An arginine on a short helix, flanked by a proline-containing loop and a nearby phenylalanine, marked one side of the site on this bacterial MBL fold metallo-hydrolase. Histidines and acidic residues lined the other. The binder was an antibody Fv, numbered here sequentially along each chain. Structures and outcomes alike were computed, with nothing measured.

Target sequence: MILEHFLLSVNETNCYVLGCRESGQAAIIDPGEWNEQLAAFLRDQKLTPRVVLLTHGHTDHTGGVSDLKRSASATVAAHPDNPLVEKPLRQGNVVEVGTLKLKVVEVPGHTEDSLAFAIGSEVFAGDALFAGSVGGTPDREAFERLTRSIREKLFSLGDDMVIHPGHGPATTVLIERVFNPFLMA

Starting binder: VH: EVQLVESGGGLVQPGGSLRLSCAASGFTFSHYAFHWVRQAPGKGLEWVASIDVEYGSTYYADSVKGRFTISADTSKNTAYLQMNSLRAEDTAVYYCARDSERISYGYRFGLAYWGQGTLVTVSS VL: DIQMTQSPSSLSASVGDRVTITCRASQDILILLAWYQQKPGKAPKLLIYSATRLQSGVPSRFSGSRSGTDFTLTISSLQPEDFATYYCQQSIFYSAGITFGQGTKVEIK

A model of the two together, with the target as the first chain:
């Protein structure tokens, strides 16, 4: 599996490329912009983007989708309420990228359409969980829904899981379970 | 260098209208939330309105809902506060402020940048 | 609606004194509390964010602490430039907006 991280200029959003070495197919997670670094990486690695995975509908995670689709025949997979969705995803669905299988996890609260994607020891959490923080929420009910989802659905995946957030540095379930001030019991 | 400059204050009669501007420079305008905070003479700070520029979301204090409108023009790097149906209790210095962090980094961690304020006086 | 109750409303102190100002939130706001200093005719200045974190350029004599919904700003040894009004502030939820305490004026004794 090829995994590459791109720090975008749009709101310093993290974009991720997952490539299947066997098939040359790729997923692009949260292309908030389409730029030459992404295009060059895909060409150099001989990767063909087949699916765009959106963690949620905010424009800093979606803004490059139209440009990407002009360059490649890729299907947009996201929560049914995401305005760009072509293939709706729900809790427990599996997304296939060549031989790679990503499990879909619903993590509402930051937005109601928020998803995370898990494969192996990697979790792409969007704006649900950050190193030392969580996504901003409109009210206390949304905050409680978000933190419950993180504890029940992300922490339960295991302490060694690497969390790749929509913004900021990577972290682990262990680090956030023990030290995150928004999630401590 | 981050700078916020308010303008548009002045004397206005009750029931009148006024538009405040907050011209921003030194950072990428669309990445941040902007806030109007007012201070009546001899009184404390009171939040008025907020806008998350990239997302377009707006929020208002109950005291100004239906009368004030916050907006932003990214081509001019400027936030605005349209104030209608002004009342004597709206008399204050109006500050423009920006969050310390981008709107995407989760919670608001304080207002690190402030303008010097513009005075609005509502008097007959 | 989150209320911030700040106390005292004013205090008198001498240079070198330890000064303590408190702020209580009506609901749990976690660590999402900031402290500001304001001098007459000037805009507020951010001192403390996330309840305990010192803003860049702020002297180390300023510190913040949290116990549940009770927050404290401490000036360990008051300096002449610290005579000002201090405000606490929360912004945990977008729809609840921003709430300031009513302010604490620190005056020369």
């Amino acid at each position: 599996m090829i995994l590459e991280h791109f720090l975008l200029s749009v709101n310093e959003t993290n974009c991720y490329v997952l490539g299947c070495r066997e098939s040359g197919q790729a997923a692009i997670i949260d292309p908030g912009e389409w730029n030459e670094q992404l295009a060059a990486f895909l060409r150099d690695q001989k990767l063909t983007p087949r699916v765009v995975l959106l963690t949620h509908g905010h424009t800093d995670h979606t803004g490059g989708v139209s440009d990407l689709k002009r360059s490649a025949s890729a299907t947009v997979a996201a929560h049914p309420d995401n305005p760009l969705v072509e293939k709706p995803l729900r809790q427990g669905n599996v997304v296939e990228v060549g031989t790679l299988k990503l499990k879909v996890v619903e993590v509402p609260g930051h937005t109601e359409d928020s998803l995370a994607f898990a494969i192996g020891s990697e979790v792409f959490a969007g704006d649900a969980l950050f190193a030392g923080s969580v996504g901003g929420t409109p009210d206390r009910e949304a905050f409680e829904r978000l933190t419950r989802s993180i504890r029940e659905k992300l922490f339960s995946l295991g302490d060694d899981m690497v969390i790749h957030p929509g913004h900021g540095p990577a972290t682990t379930v262990l680090i956030e379970r023990v030290f995150n001030p928004f999630l401590m019991a | 260098e981050v700078q916020l400059v308010e303008s548009g204050g002045g004397l206005v009669q009750p029931g009148g209208s006024l538009r405040l501007s907050c011209a921003a420079s030194g950072f990428t305008f669309s990445h941040y939330a902007f806030h109007w905070v007012r201070q009546a003479p001899g009184k404390g700070l009171e939040w008025v309105a907020s806008i998350d520029v990239e997302y377009g979301s707006t929020y208002y204090a109950d005291s100004v809902k239906g009368r004030f409108t916050i907006s932003a023009d990214t081509s001019k790097n400027t936030a605005y506060l349209q104030m209608n149906s002004l009342r004597a209790e709206d008399t204050a210095v109006y500050y423009c402020a920006r969050d310390s962090e981008r709107i995407s980094y989760g919670y608001r961690f304080g207002l690190a940048y402030w303008g010097q304020g513009t005075l609005v006086t509502v008097s007959s | 609606d989150i209320q911030m109750t700040q106390s005292p409303s004013s205090l008198s102190a001498s240079v070198g004194d330890r000064v303590t100002i408190t702020c209580r939130a009506s609901q749990d706001i976690l660590i999402l509390l900031a402290w500001y200093q304001q001098k007459p005719g000037k805009a507020p200045k951010l001192l403390i964010y996330s309840a305990t974190r010192l803003q860049s350029g702020v002297p180390s004599r300023f510190s913040g602490s949290r116990s549940g919904t009770d927050f404290t700003l401490t000036i360990s040894s008051l300096q002449p430039e610290d005579f000002a009004t201090y405000y606490c502030q929360q912004s945990i939820f977008y729809s609840a907006g921003i709430t300031f305490g009513q302010g604490t004026k620190v005056e020369i004794k």

In the starting model, the light chain covered target residues Gly136 to Arg140, along with Phe143, Pro181 and Phe182. The heavy chain reached Asn11, Glu12, His58, Thr59, Asp60 and His167, and its Tyr107 lay against Val134, Gly136, Thr137, Phe143 and Phe182. This design was the first incumbent, the best so far against which each candidate was compared.

Heavy-chain E54Q with light-chain F93M+A96Y, set against the incumbent, left the incumbent far ahead in predicted binding. Heavy-chain Glu54 had hydrogen-bonded to target Thr59. In the light chain's third loop, Phe93 had rested on target Asp139, Arg140 and Phe143, while Ala96 grazed Pro138. The candidate could not be placed reliably, so the lost charge, lost ring and added bulk could not be weighed separately.

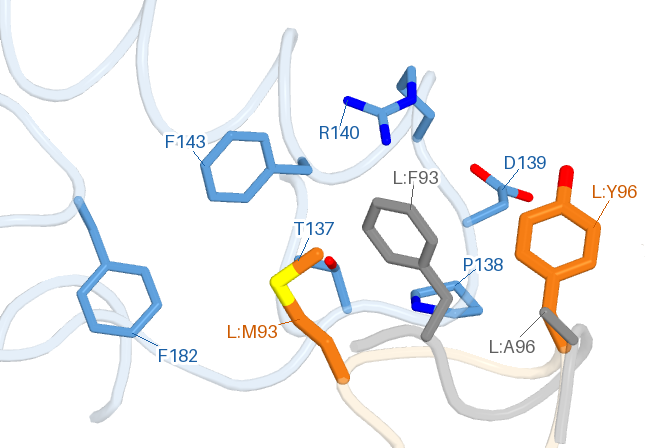
Light-chain F93M+A96Y overlaid on the earlier pose near target Pro138, Arg140 and Phe143, with old side chains gray, new ones orange and target residues blue. These views use one predicted model apiece and draw its polar contacts as dashes; the discussion ignores those that don't recur across predictions.

The outcome of light-chain I92G for predicted engagement was a large loss. Ile92 had made no consistent contact with the target, so contacts did not explain why the pose became uncertain. Glycine may have loosened the loop presenting light-chain residues 93 to 95.

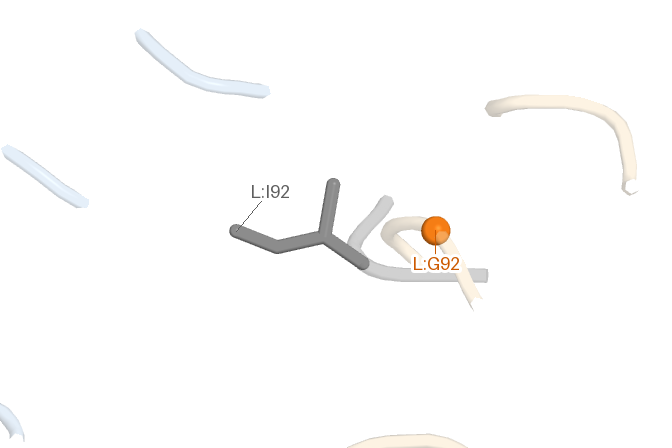
Light-chain I92G, with no target residue close enough to be drawn.

Light-chain F93P was predicted to be worse than the incumbent and gave no dependable pose. Proline has no aromatic face to lay against target Arg140 and Phe143, and it restricts the backbone. Either could have accounted for the loss.

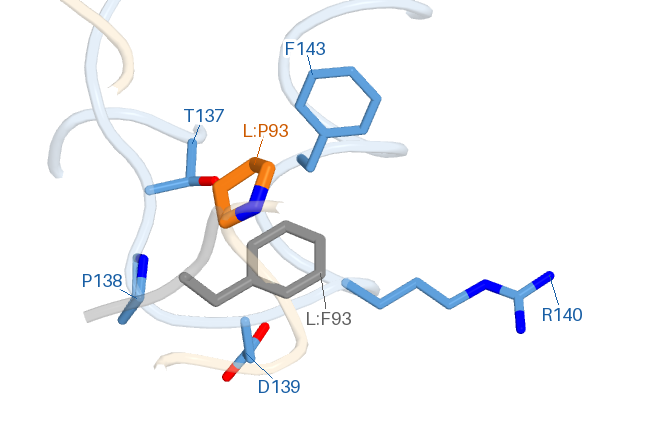
Light-chain F93P beside target Asp139, Arg140 and Phe143.

With heavy-chain I103V+S104R and light-chain F93R, the binder was expected to hold the target far more loosely. In the heavy chain's third loop, Ile103 had lacked a lasting contact and Ser104 had sat against target His167. No trustworthy pose emerged. One arginine may have crowded that histidine, and the other may have been repelled by target Arg140.

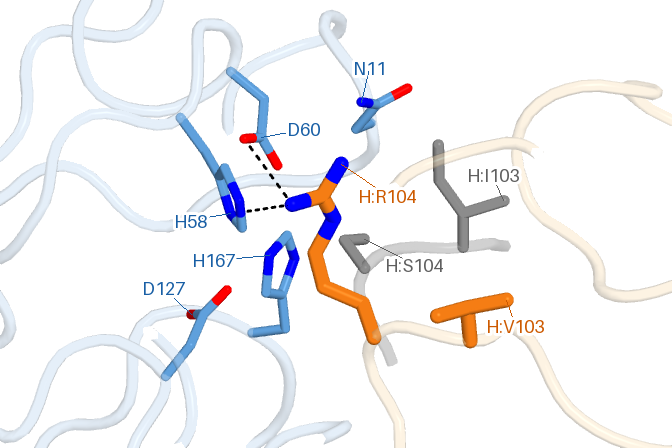
Heavy-chain I103V+S104R near target His58, Asp60, Asp127 and His167.

The predicted effect of heavy-chain Y55G with light-chain F93W+S95I was a reduction in binding. Heavy-chain Tyr55 had packed against target His58 and hydrogen-bonded to Asp60, and glycine could supply neither side-chain interaction. Isoleucine lacked the hydroxyl that light-chain Ser95 had offered to the backbone of target Pro138. With the pose unresolved and several changes present, tryptophan could not be judged on its own.

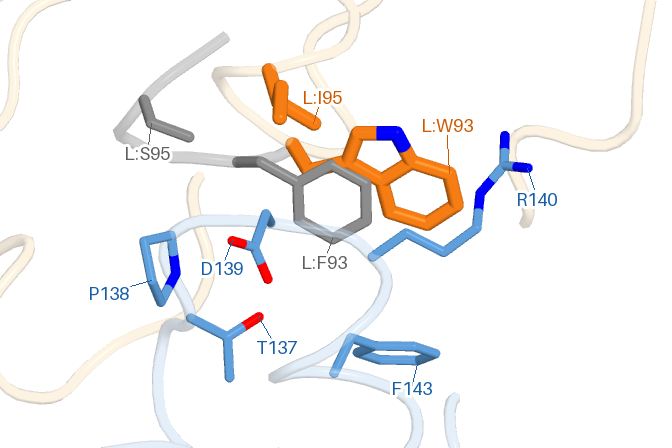
Light-chain F93W+S95I beside target Pro138, Arg140 and Phe143.

Heavy-chain F109N with light-chain L32Y+F93E, compared for modelled binding, gave the incumbent a wide advantage. Heavy-chain Phe109 had only brushed target Ser133, and light-chain Leu32 had leaned on Phe182. Glutamate at light-chain 93 might in principle have paired with target Arg140, but it would also have neighboured Asp139. No reliable arrangement was found to support such a pairing.

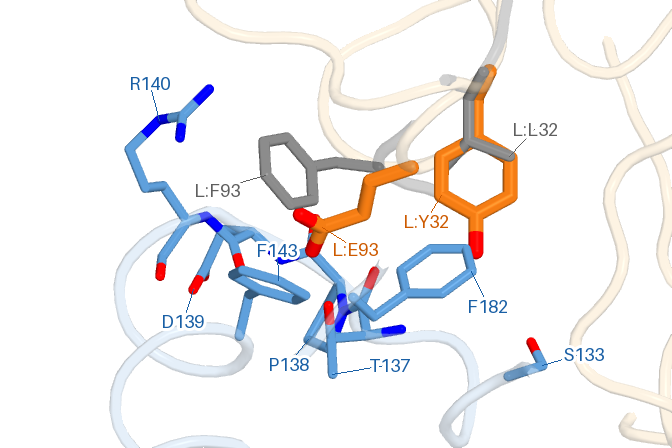
Light-chain L32Y+F93E overlaid on the earlier pose near target Asp139, Arg140 and Phe182.

For light-chain D28W+I29E+Y94F, the computed outcome was a large loss, with no settled pose. Asp28 had bonded through its backbone to target Arg140, which Ile29 scarcely reached. Tyr94 had lain along target Gly136, Thr137 and Pro138, pairing backbones with Thr137. Phenylalanine kept that ring, so the changes in the first loop may have mattered more, though the candidate did not separate them.

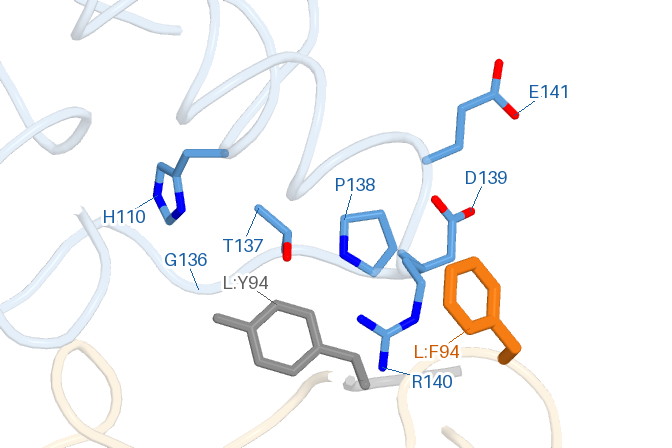
Light-chain Y94F overlaid on the earlier pose along target Gly136, Thr137 and Pro138.

Heavy-chain R102K with light-chain F93Y+S95T came out about equivalent to the incumbent in predicted binding. Heavy-chain Lys102 preserved the salt bridge to target Glu12 but gave up the arginine's contact with Asn11. Light-chain Tyr93 kept the phenylalanine's partners and added target Pro138. Light-chain Thr95 retained both hydrogen bonds to that proline and also packed against it. Elsewhere, the bond from light-chain Asp28 to target Arg140 disappeared. Keeping the charge, ring and hydroxyl apparently sufficed to preserve the interface, but the starting design remained the incumbent.

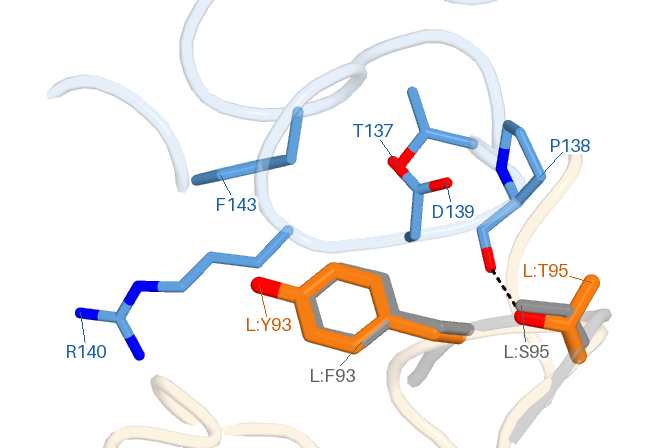
Light-chain F93Y+S95T beside target Pro138, Asp139, Arg140 and Phe143.

Carrying light-chain D28E+L30V+F93N, the binder was predicted to bind much more weakly, and its placement was uncertain. Leu30 and Phe93 had both contacted target Phe143, with Leu30 also covering Phe182. A shorter valine and a polar asparagine plausibly left this hydrophobic patch poorly covered, although the longer acid at position 28 could have contributed.

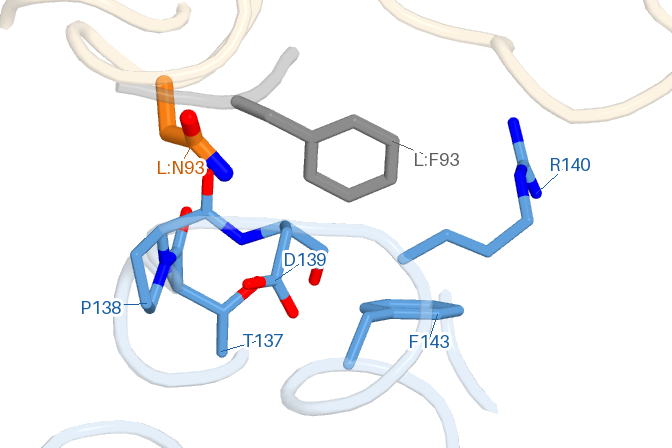
Light-chain F93N overlaid on the earlier pose near target Asp139, Arg140 and Phe143.

The effect of light-chain D28Y on modelled binding was a steep reduction, leaving no credible pose. Asp28's bond to target Arg140 had used its backbone, which tyrosine shares, and the R102K+F93Y+S95T candidate had lost that bond without evident cost. The contact alone therefore explained little. A short acidic side chain may have suited the loop's shape or the nearby positive charge.

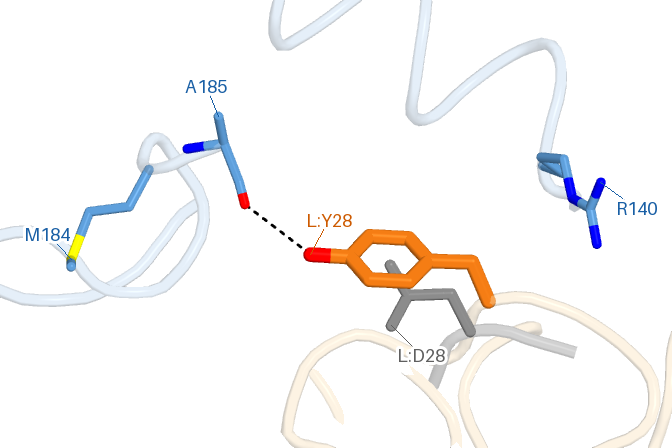
Light-chain D28Y near target Arg140, Met184 and Ala185.

Heavy-chain H31T+Y105N with light-chain S95Y lost to the incumbent by a wide margin in predicted binding. Heavy-chain His31 had touched target Asn11 and hydrogen-bonded to its backbone, while heavy-chain Tyr105 had rested on His167. At light-chain 95, where serine and threonine had both fitted against target Pro138, tyrosine may have been too large. The candidate's position was too uncertain to confirm this.

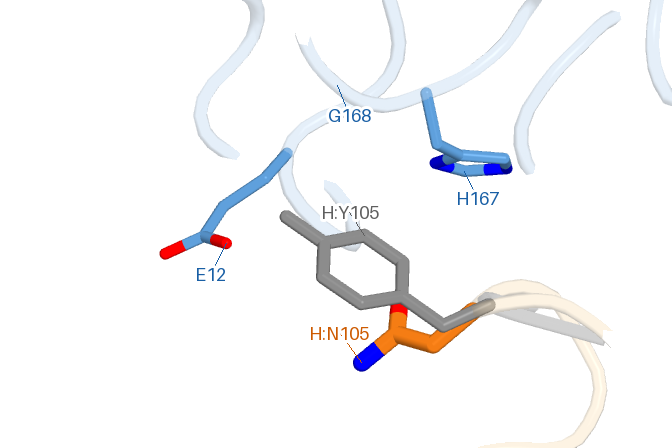
Heavy-chain Y105N near target Glu12, His167 and Gly168.

The predicted result of heavy-chain Y105I with light-chain Q27L+F93I was a large loss of engagement. Leucine could not reproduce the side-chain hydrogen bonding of light-chain Gln27 with target Arg140. The isoleucines replaced flat rings against target His167 and Phe143 with branched chains. No convincing pose was obtained, and the cost could not be assigned to one substitution.

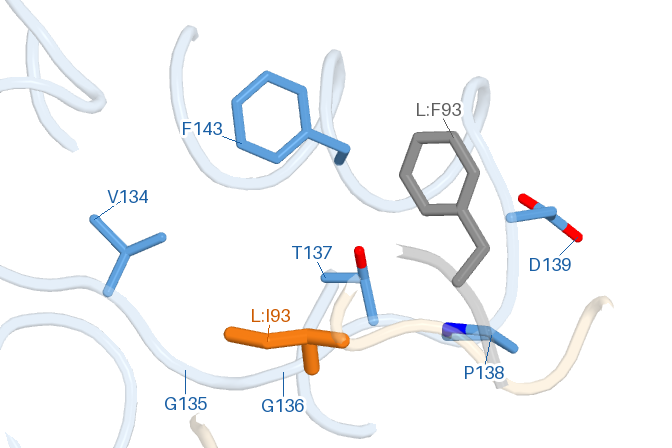
Light-chain F93I overlaid on the earlier pose near target Pro138, Asp139 and Phe143.

Heavy-chain E54N+Y105P with light-chain L30Y was predicted to be better than the incumbent. Heavy-chain Asn54 lost the hydrogen bond to target Thr59 and only skimmed Asn11, Thr59 and Asp60. Heavy-chain Pro105 lay against target His110, whereas the tyrosine had lain against His167, and formed a backbone-to-backbone hydrogen bond with Gly136. Light-chain Tyr30 kept the leucine's partners, target Phe143 and Phe182, now with an aromatic face. Proline may have shaped the heavy-chain loop in a way asparagine and isoleucine could not, but no substitution was isolated. All three were carried forward in the new incumbent.

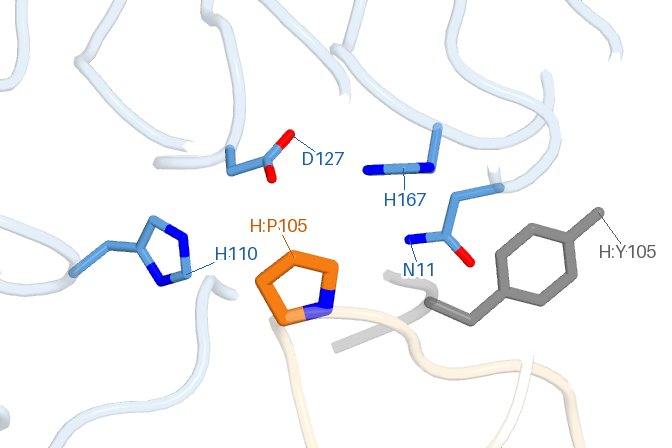
Heavy-chain Y105P near target His110, Asp127 and His167, with the old binder overlaid on the new pose.

Once heavy-chain Y107L was added, the binder was predicted to hold the target more tightly. In the incumbent, Tyr107 had shifted from its starting contacts, lying against target Ser133 and Phe182 without its hydrogen bond to Thr137. Leucine kept Phe182 and exchanged Ser133 for Gly136. A smaller nonpolar side chain probably fitted more closely against this glycine-rich loop. The substitution was retained.

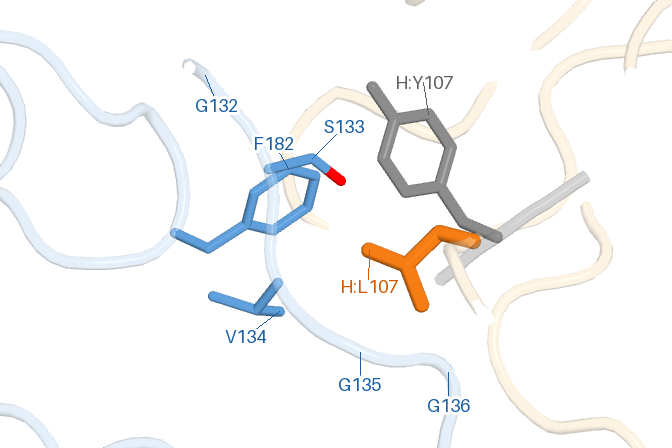
Heavy-chain Y107L beside target Ser133, Gly136 and Phe182.

The best design overall thus carried heavy-chain E54N+Y105P+Y107L and light-chain L30Y. Its predicted binding was far better than the start's, with moderate confidence in the modelled interface.

Final binder: VH: EVQLVESGGGLVQPGGSLRLSCAASGFTFSHYAFHWVRQAPGKGLEWVASIDVNYGSTYYADSVKGRFTISADTSKNTAYLQMNSLRAEDTAVYYCARDSERISPGLRFGLAYWGQGTLVTVSS VL: DIQMTQSPSSLSASVGDRVTITCRASQDIYILLAWYQQKPGKAPKLLIYSATRLQSGVPSRFSGSRSGTDFTLTISSLQPEDFATYYCQQSIFYSAGITFGQGTKVEIK

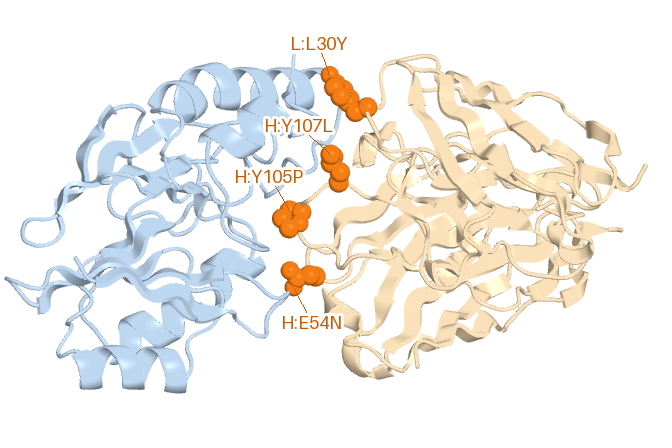
The whole final complex, with the target pale blue, the binder pale orange and side chains that differ from the start as orange spheres.

On the light chain, the predictions favored a phenylalanine-sized aromatic ring at 93 against target Pro138 to Arg140 and Phe143. Tyr94 and a small hydroxyl-bearing residue at 95 paired with the backbone of target Thr137 and Pro138. Gln27 and Asp28 met target Arg140, while the hydrophobic side chains of Tyr30, Ile31 and Leu32 covered Phe143, Pro181 and Phe182.

On the heavy chain, they favored a positive charge at 102 for target Glu12 and leucine at 107 against Gly136 and Phe182. Pro105 sat among target His110, Asp127 and His167 in the final model, bonding to the backbone of Gly136. His31 reached the backbone of target Ser9 and Asn11, and Tyr55 engaged His58 and Asp60. Of these heavy-chain preferences, only Leu107 was tested singly.

The clearest substitutions to avoid, all in the light chain, were glycine at 92, proline at 93 and tyrosine at 28. With less certainty, because they came in combinations, the predictions also disfavored other replacements of light-chain Asp28, nonaromatic residues or tryptophan at light-chain 93, and bulky side chains at light-chain 95.